Mutating a nanobody against a Deferribacterales anti-sigma factor antagonist

The starting design was a 121-residue nanobody (VHH), seated on a mostly helical patch of its target, an anti-sigma factor antagonist from Deferribacterales. All structures and binding effects here were computed rather than measured, and could be mistaken.

Target sequence: MNVKNVNGKNVAYLEGEINAQTGAQVKAEINTLLNKGDSVILSFKSVVYMNSSGLREIIDLFKTASKNKKEVSLCDMNSDIREMFSFTGLDKVFKIYDTEAAAIG

Starting design: DVQLVESGGGLVQAGGSLRLSCAASGFTDSYATYYWGRQAPGKGREWVSGINDFVPFTAYASSVKGRFTISRDNAKNTLYLQMNNLKPEDTALYYCARLDLADDGNFDFYWGQGTQVTVSS

Backbone model:
Amino acid sequence: MNVKNVNGKNVAYLEGEINAQTGAQVKAEINTLLNKGDSVILSFKSVVYMNSSGLREIIDLFKTASKNKKEVSLCDMNSDIREMFSFTGLDKVFKIYDTEAAAIG
Amino acid sequence: DVQLVESGGGLVQAGGSLRLSCAASGFTDSYATYYWGRQAPGKGREWVSGINDFVPFTAYASSVKGRFTISRDNAKNTLYLQMNNLKPEDTALYYCARLDLADDGNFDFYWGQGTQVTVSS
């Protein structure tokens, strides 16, 4: 997973399919980043697909971050993934931005 | 067998209150979102309220915000909708629904048969 610091904020670039295996890897790497920092932006720009197992891993990393008073925000979702957050109600819980620039502020 | 069974509907005068229940049974997944929806005669289905099992979250349609309250009793495995200050336009078949984020990678939707709410003027 590629991570860049942009204007003092860590942006993690997710890629390909987010499923049980790749989602668990993302969760582990993001938790490690959040041990050192207060926030992370997850970019979905190169994510083509996510299943419910992958989404459960994203929910779990969010719950861990929230418990530790860390912030996770999301950006650059394709329409299928954005709709998934909508029908699960997670768009009302996660901070979701249309673009990386908006997430950075 | 999984099952959603609504109850608590009936006839009530405008300004009155009802509490709907949805008994859920046979479900084992802990990553679920519950909804109340409604369908008025001759109209499409309308999402009313949602609550989920994995993060602290509730949401309401603008037409019911401030009047309706969704809740769950996890010990009874029961979803509730408290409806206050009812209006004739709230007349509809009310149904509960459940979405499971299954651990096999699927999204599984379940629906109850509904309970009728009729609000007289």
């Amino acid at each position: 997973m590629n991570v860049k610091n942009v204007n003092g904020k860590n942006v993690a670039y997710l890629e390909g399919e987010i499923n049980a295996q790749t989602g668990a890897q993302v969760k582990a790497e993001i938790n490690t980043l959040l041990n050192k920092g207060d926030s992370v932006i997850l970019s979905f720009k190169s994510v083509v697909y996510m299943n419910s197992s992958g989404l459960r891993e994203i929910i779990d990393l969010f719950k861990t971050a929230s418990k530790n008073k860390k912030e996770v925000s999301l950006c650059d979702m394709n329409s299928d993934i954005r709709e998934m957050f909508s029908f699960t109600g997670l768009d009302k819980v996660f901070k979701i931005y249309d673009t990386e620039a908006a997430a950075i502020g | 067998d999984v099952q959603l069974v609504e109850s608590g509907g009936g006839l009530v005068q405008a300004g009155g209150s009802l509490r709907l229940s949805c008994a859920a049974s046979g479900f084992t997944d802990s990553y679920a979102t519950y909804y109340w929806g409604r369908q008025a005669p001759g109209k499409g289905r309308e999402w009313v309220s949602g609550i989920n099992d994995f993060v602290p979250f509730t949401a309401y349609a603008s037409s019911v915000k401030g009047r309706f309250t969704i809740s769950r009793d996890n010990a009874k495995n029961t979803l509730y909708l408290q409806m206050n200050n009812l209006k004739p336009e709230d007349t509809a078949l009310y149904y509960c629904a459940r979405l499971d984020l299954a651990d096999d990678g699927n999204f599984d939707f379940y629906w109850g048969q509904g309970t009728q709410v009729t609000v007289s003027s």

Residues are numbered sequentially along each chain, without an antibody numbering scheme. All three of the binder's recognition loops, or CDRs, met the target. In CDR1, D29 formed a salt bridge with target R56, Y31 lay against target R56, I59 and D60, and T33 and Y35 hydrogen-bonded to the target backbone at T88 and F87, respectively. In CDR2, F54, V55, F57 and A59 covered a surface that included target I59, K63, L90, K92 and V93. CDR3 set the side chains of L99, L101, F107 and F109 around target L55, M84, F87 and T88, while its backbone hydrogen-bonded to target S52, S53 and R56.

Each step made a mutation in the best design so far, called the reference, and was judged against it.

Step 1. With G105D, the binder was predicted to bind the target far less avidly. The backbone of this CDR3 glycine had hydrogen-bonded to target S52 and S53, whereas the variant could not be placed reliably. Glycine fits tight spaces and allows unusual backbone angles, so aspartate may have crowded or distorted the loop. G105 stayed.

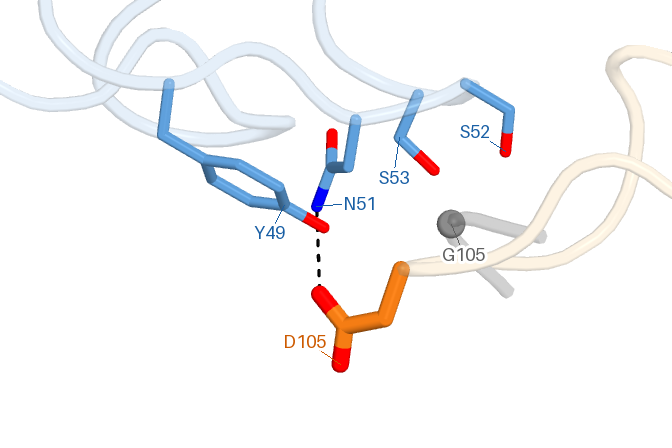
G105D near target Y49, N51, S52 and S53, with the old side chain in gray, the new one in orange and target residues in blue. Dashes in these pictures mark polar contacts in a single prediction; the discussion ignores those that don't recur across predictions.

Step 2. Following A102Y, the binder was expected to bind far less tightly. A102, also in CDR3, had made a backbone hydrogen bond to target S52. No trustworthy complex emerged with tyrosine, perhaps because a large ring could not fit where the backbone ran so close to the target. The mutation was dropped.

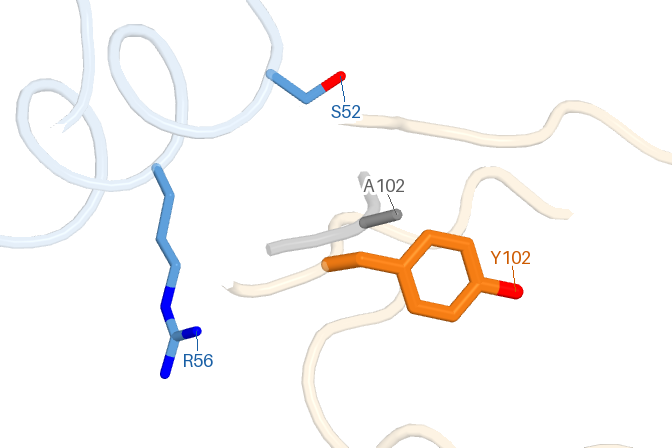
A102Y beside target S52 and R56.

Step 3. With Y31Q, the binder's computed affinity for the target fell sharply. In CDR1, the tyrosine had rested on target R56, I59 and D60 and hydrogen-bonded to D60. Glutamine can form hydrogen bonds too, but lacks the broad, flat ring, which may have been the important loss. The variant's position on the target was uncertain, and Y31 was retained.

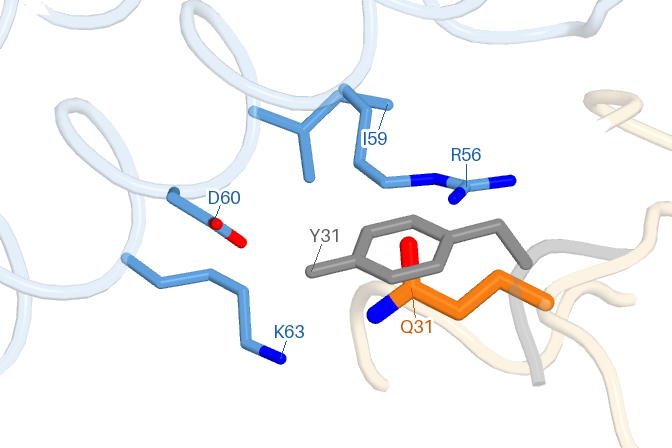
Y31Q with target R56, I59, D60 and K63.

Step 4. As a result of F107K, predicted affinity decreased greatly. This CDR3 phenylalanine had nestled among target N51, S52, L55, M84 and F87, the last three of them hydrophobic. Burying a charged lysine there would probably be costly, though there was no dependable model of the variant complex to confirm it. The reference was unchanged.

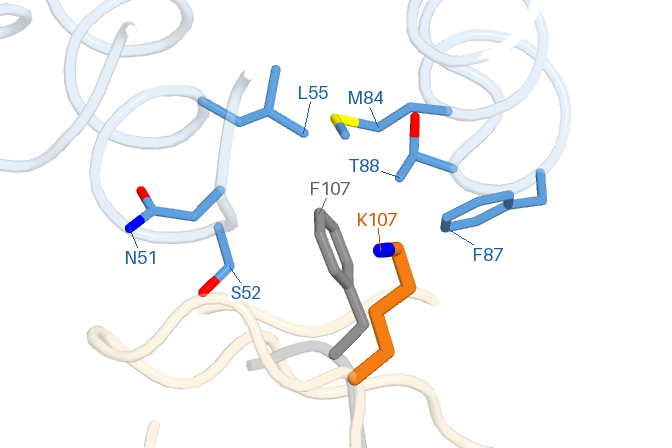
F107K, with the variant laid onto the earlier design's pose, among target residues including L55, M84 and F87.

Step 5. Given L101I, modelled binding rose. The CDR3 leucine had touched target L55 and R56, with a backbone hydrogen bond to R56. Isoleucine preserved these and also reached target S52 and T88, suggesting that branching nearer the backbone fitted this spot better. Elsewhere, binder D103 settled against target R56, while binder G105 lost its bond to the backbone of target S52 and binder F107 left target N51. The variant became the reference.

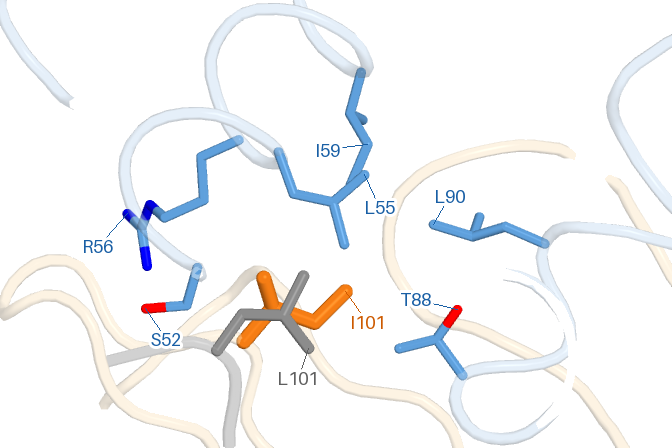
L101I amid target S52, L55, R56, I59, T88 and L90.

Step 6. With F57Y in place, the target was predicted to be engaged about as well as by the reference. The CDR2 ring still lay on target K92 and V93 and also met G89, but binder W47 lost contact with target K92, as did binder V55 with target K63. The added hydroxyl apparently brought no net benefit, and F57 stayed.

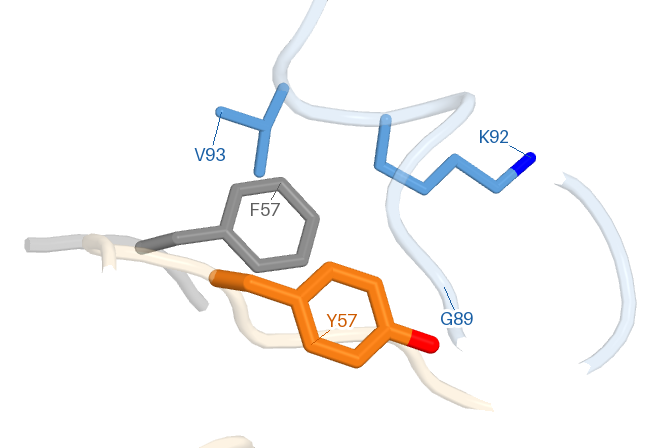
F57Y next to target G89, K92 and V93.

Step 7. With A102P, the binder was expected to bind much less avidly. The contacts did not explain so large a drop: the backbone hydrogen bond to target S52 survived, bonds to target S53 were rearranged, and target T88 lost packing with binder F107 while gaining it with binder T33. Proline's rigid ring may have strained the loop. Alanine was kept.

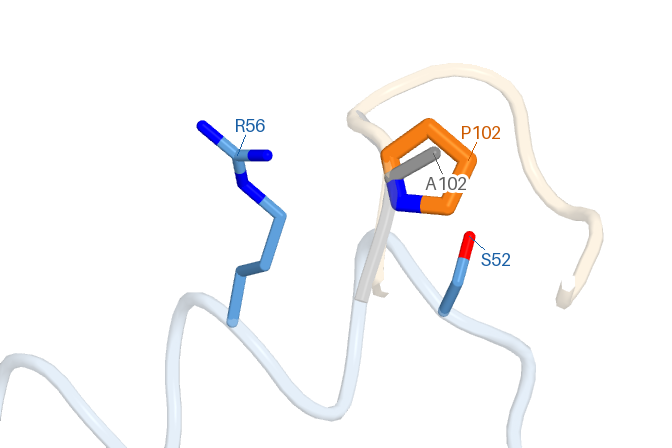
A102P alongside target S52 and R56.

Step 8. Following I101T, the modelled binder held the target far less tightly. Threonine only grazed target S52, L55, R56 and I59, where isoleucine had packed closely and made a backbone hydrogen bond to R56. Threonine shares isoleucine's branching but is shorter and polar, so branching without enough hydrophobic bulk seemed insufficient. I101 remained.

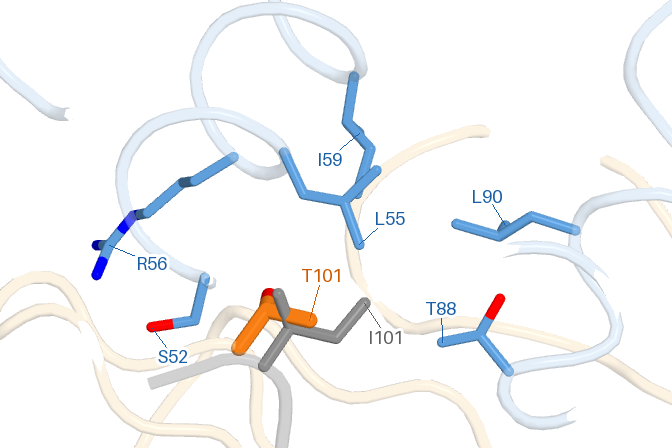
I101T surrounded by target S52, L55, R56, I59, T88 and L90.

Step 9. With D29F, the predicted affinity of the binder fell. The CDR1 aspartate had paired its negative charge with target R56, and phenylalanine found no lasting contact in exchange. The lost salt bridge was the likely cost, since a hydrophobic ring offers little without a surface to cover. The mutation was discarded.

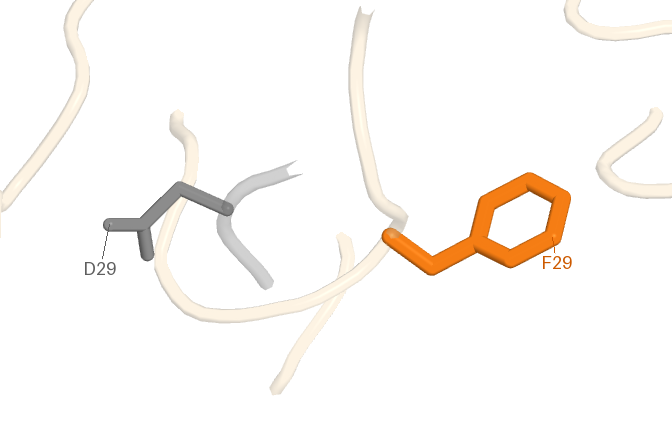
D29F, with the old binder laid onto the new pose and no target residue close enough to be drawn.

Step 10. As a result of N52F, computed affinity increased. The binder's asparagine, in CDR2, had merely brushed target V93, whereas phenylalanine lay against target G89, L90 and V93. The larger, nonpolar side chain probably covered a hydrophobic patch that had been underused. N52F joined L101I in the reference.

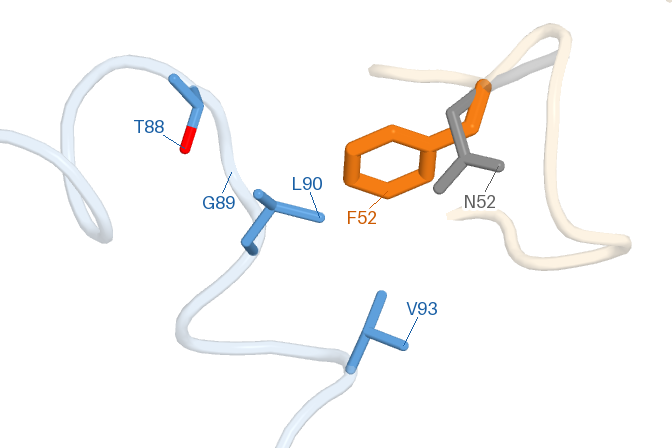
N52F facing target T88, G89, L90 and V93.

Step 11. Given F57Y, now alongside binder F52, predicted binding stayed roughly level. Phenylalanine had contacted target K92 and V93, and tyrosine kept only V93. Together with step 6, this suggested that either ring served and that contact with target K92 from this position was dispensable. The reference kept F57.

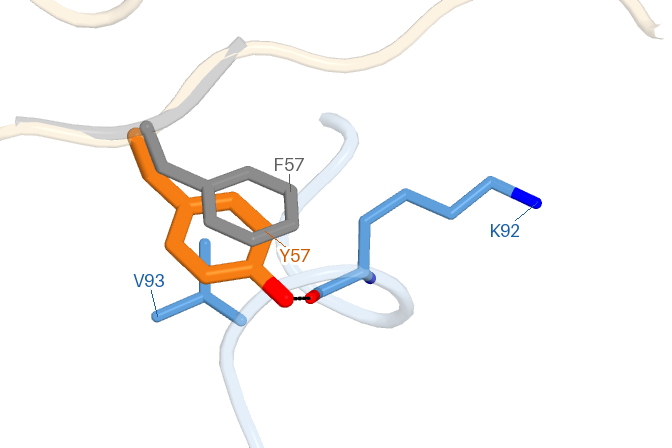
F57Y by target K92 and V93.

Step 12. With Y31S in place, the target was expected to be engaged far worse than by the reference. No convincing arrangement of the complex was found. Serine has a hydroxyl, as tyrosine does, but is probably too short to reach target D60 or cover target R56 and I59. As with glutamine, polarity seemed no substitute for the ring, and Y31 stayed.

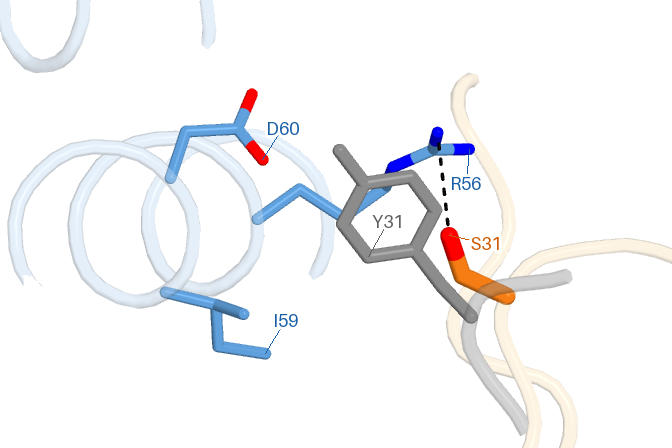
Y31S near target R56, I59 and D60.

Step 13. With I101Y, the binder was predicted to bind less avidly. Tyrosine kept the backbone hydrogen bond to target R56 and still lay against L55 and T88, but traded packing on target S52 and R56 for I59 and L90. The long ring apparently suited the site less well than a compact aliphatic side chain. The mutation was not carried forward.

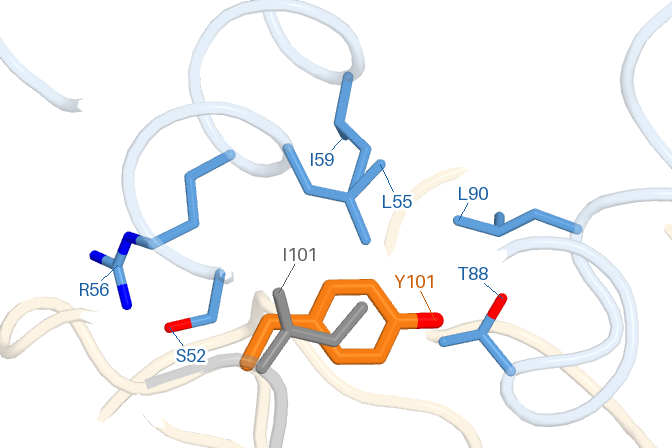
I101Y among target S52, L55, R56, I59, T88 and L90.

Step 14. Following F54E, the binder was computed to bind less tightly. This CDR2 phenylalanine had covered target I59 and L90. Glutamate instead leaned on target K63 and formed a salt bridge with it. Ion pairs near water often yield little net energy, so the new one probably could not repay the lost hydrophobic contact. F54 was retained.

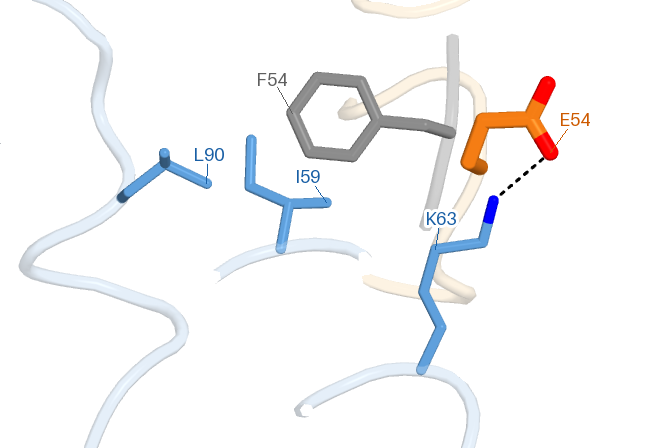
F54E with target I59, K63 and L90.

Step 15. With F107V, modelled affinity for the target fell steeply. In the reference, the ring spanned target S52, L55, M84, F87 and T88, but with valine the binder had no well-defined placement. Valine adds no charge, so this step and step 4 together implied a need for size as well as hydrophobicity. The reference stood.

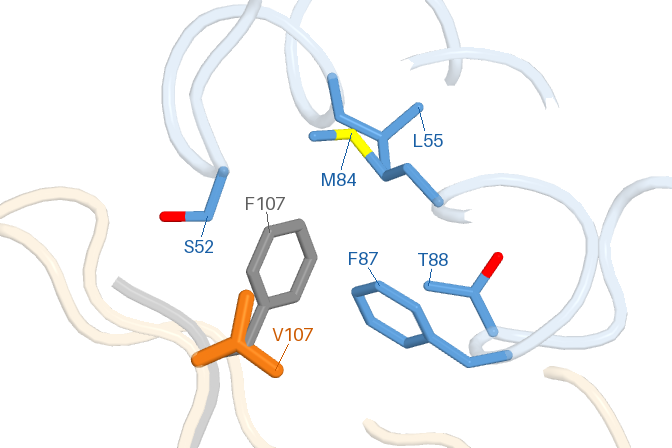
F107V, with the variant laid onto the earlier design's pose, beside target S52, L55, M84, F87 and T88.

Step 16. As a result of T33V, predicted affinity increased. The CDR1 threonine had hydrogen-bonded to the backbone of target T88, which valine only skimmed, and binder W47 lost contact with target K92. These contacts did not account for the gain. Possibly a nonpolar side chain of the same shape was cheaper to bury or supported the loops better. T33V entered the reference.

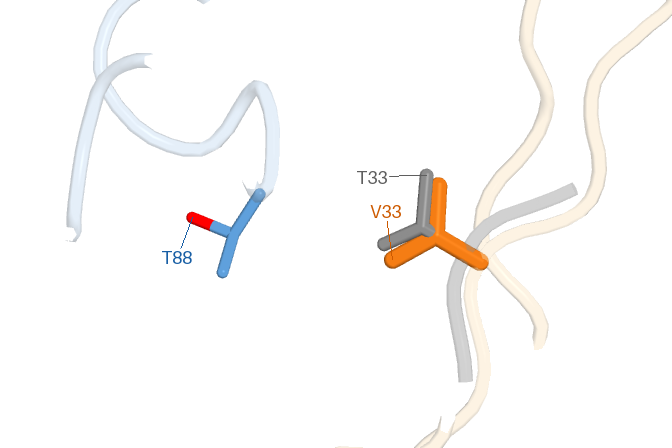
T33V next to target T88.

Step 17. Given I101Y, now in the presence of binder V33, computed binding dropped a long way. Tyrosine kept the backbone bond to target R56, contacted target I59, T88 and L90, and hydrogen-bonded to the T88 backbone, but gave up isoleucine's packing on S52, L55 and R56. Binder W47, F54 and F107 gained contacts with target K92, K63 and N51, respectively, while binder Y31, F54 and D103 lost theirs with target I59, L90 and R56. The bulky ring may have displaced its neighbours, and I101 was kept.

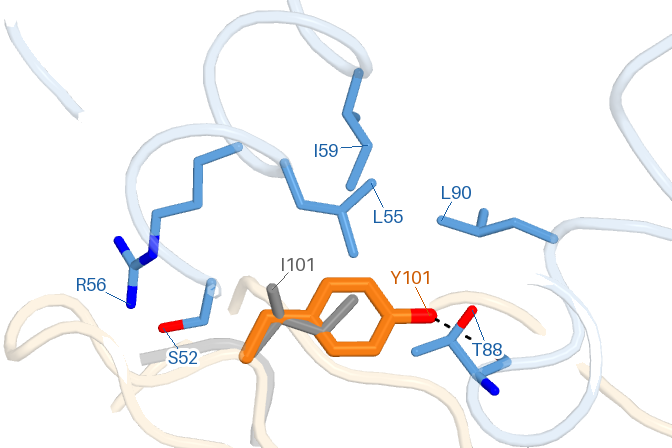
I101Y set against target S52, L55, R56, I59, T88 and L90.

The best design overall carried T33V, N52F and L101I, and was predicted to bind far better than the start.

Final design: DVQLVESGGGLVQAGGSLRLSCAASGFTDSYAVYYWGRQAPGKGREWVSGIFDFVPFTAYASSVKGRFTISRDNAKNTLYLQMNNLKPEDTALYYCARLDIADDGNFDFYWGQGTQVTVSS

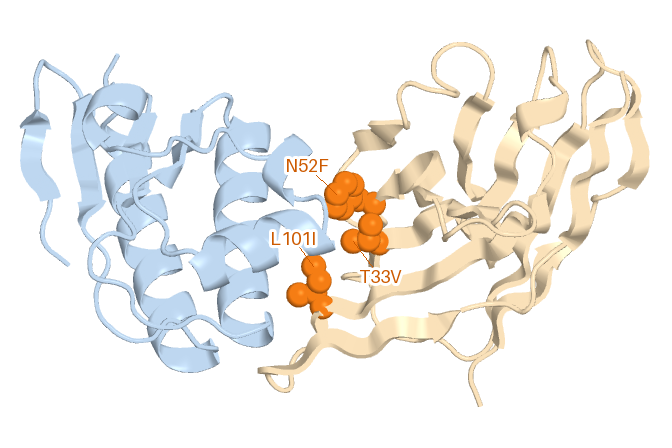
The whole final complex, with the target in pale blue, the binder in pale orange and the side chains changed by T33V, N52F and L101I as orange spheres.

Against this target, the predictions favored well-fitted hydrophobic side chains bordered by specific polar contacts. The target surface around L55, M84 and F87 called for a large hydrophobic ring at binder position 107, where lysine and valine fared very poorly. Binder position 101 called for a medium-sized aliphatic residue, with isoleucine ahead of leucine, and threonine and tyrosine best avoided. Over target I59, L90 and V93, the models preferred phenylalanine at binder positions 52 and 54, and accepted either phenylalanine or tyrosine at 57.

On the polar side, they favored keeping binder Y31 across target R56, I59 and D60, and the acidic binder D29 opposite R56. Where the CDR3 backbone bonded to target S52 and S53, they favored the small binder residues A102 and G105, and disfavored adding bulk, rigidity or charge. A polar bond alone was no guarantee of better predicted binding: valine outdid a hydrogen-bonding threonine at binder position 33, and a salt bridge at 54 was a poor trade for hydrophobic packing.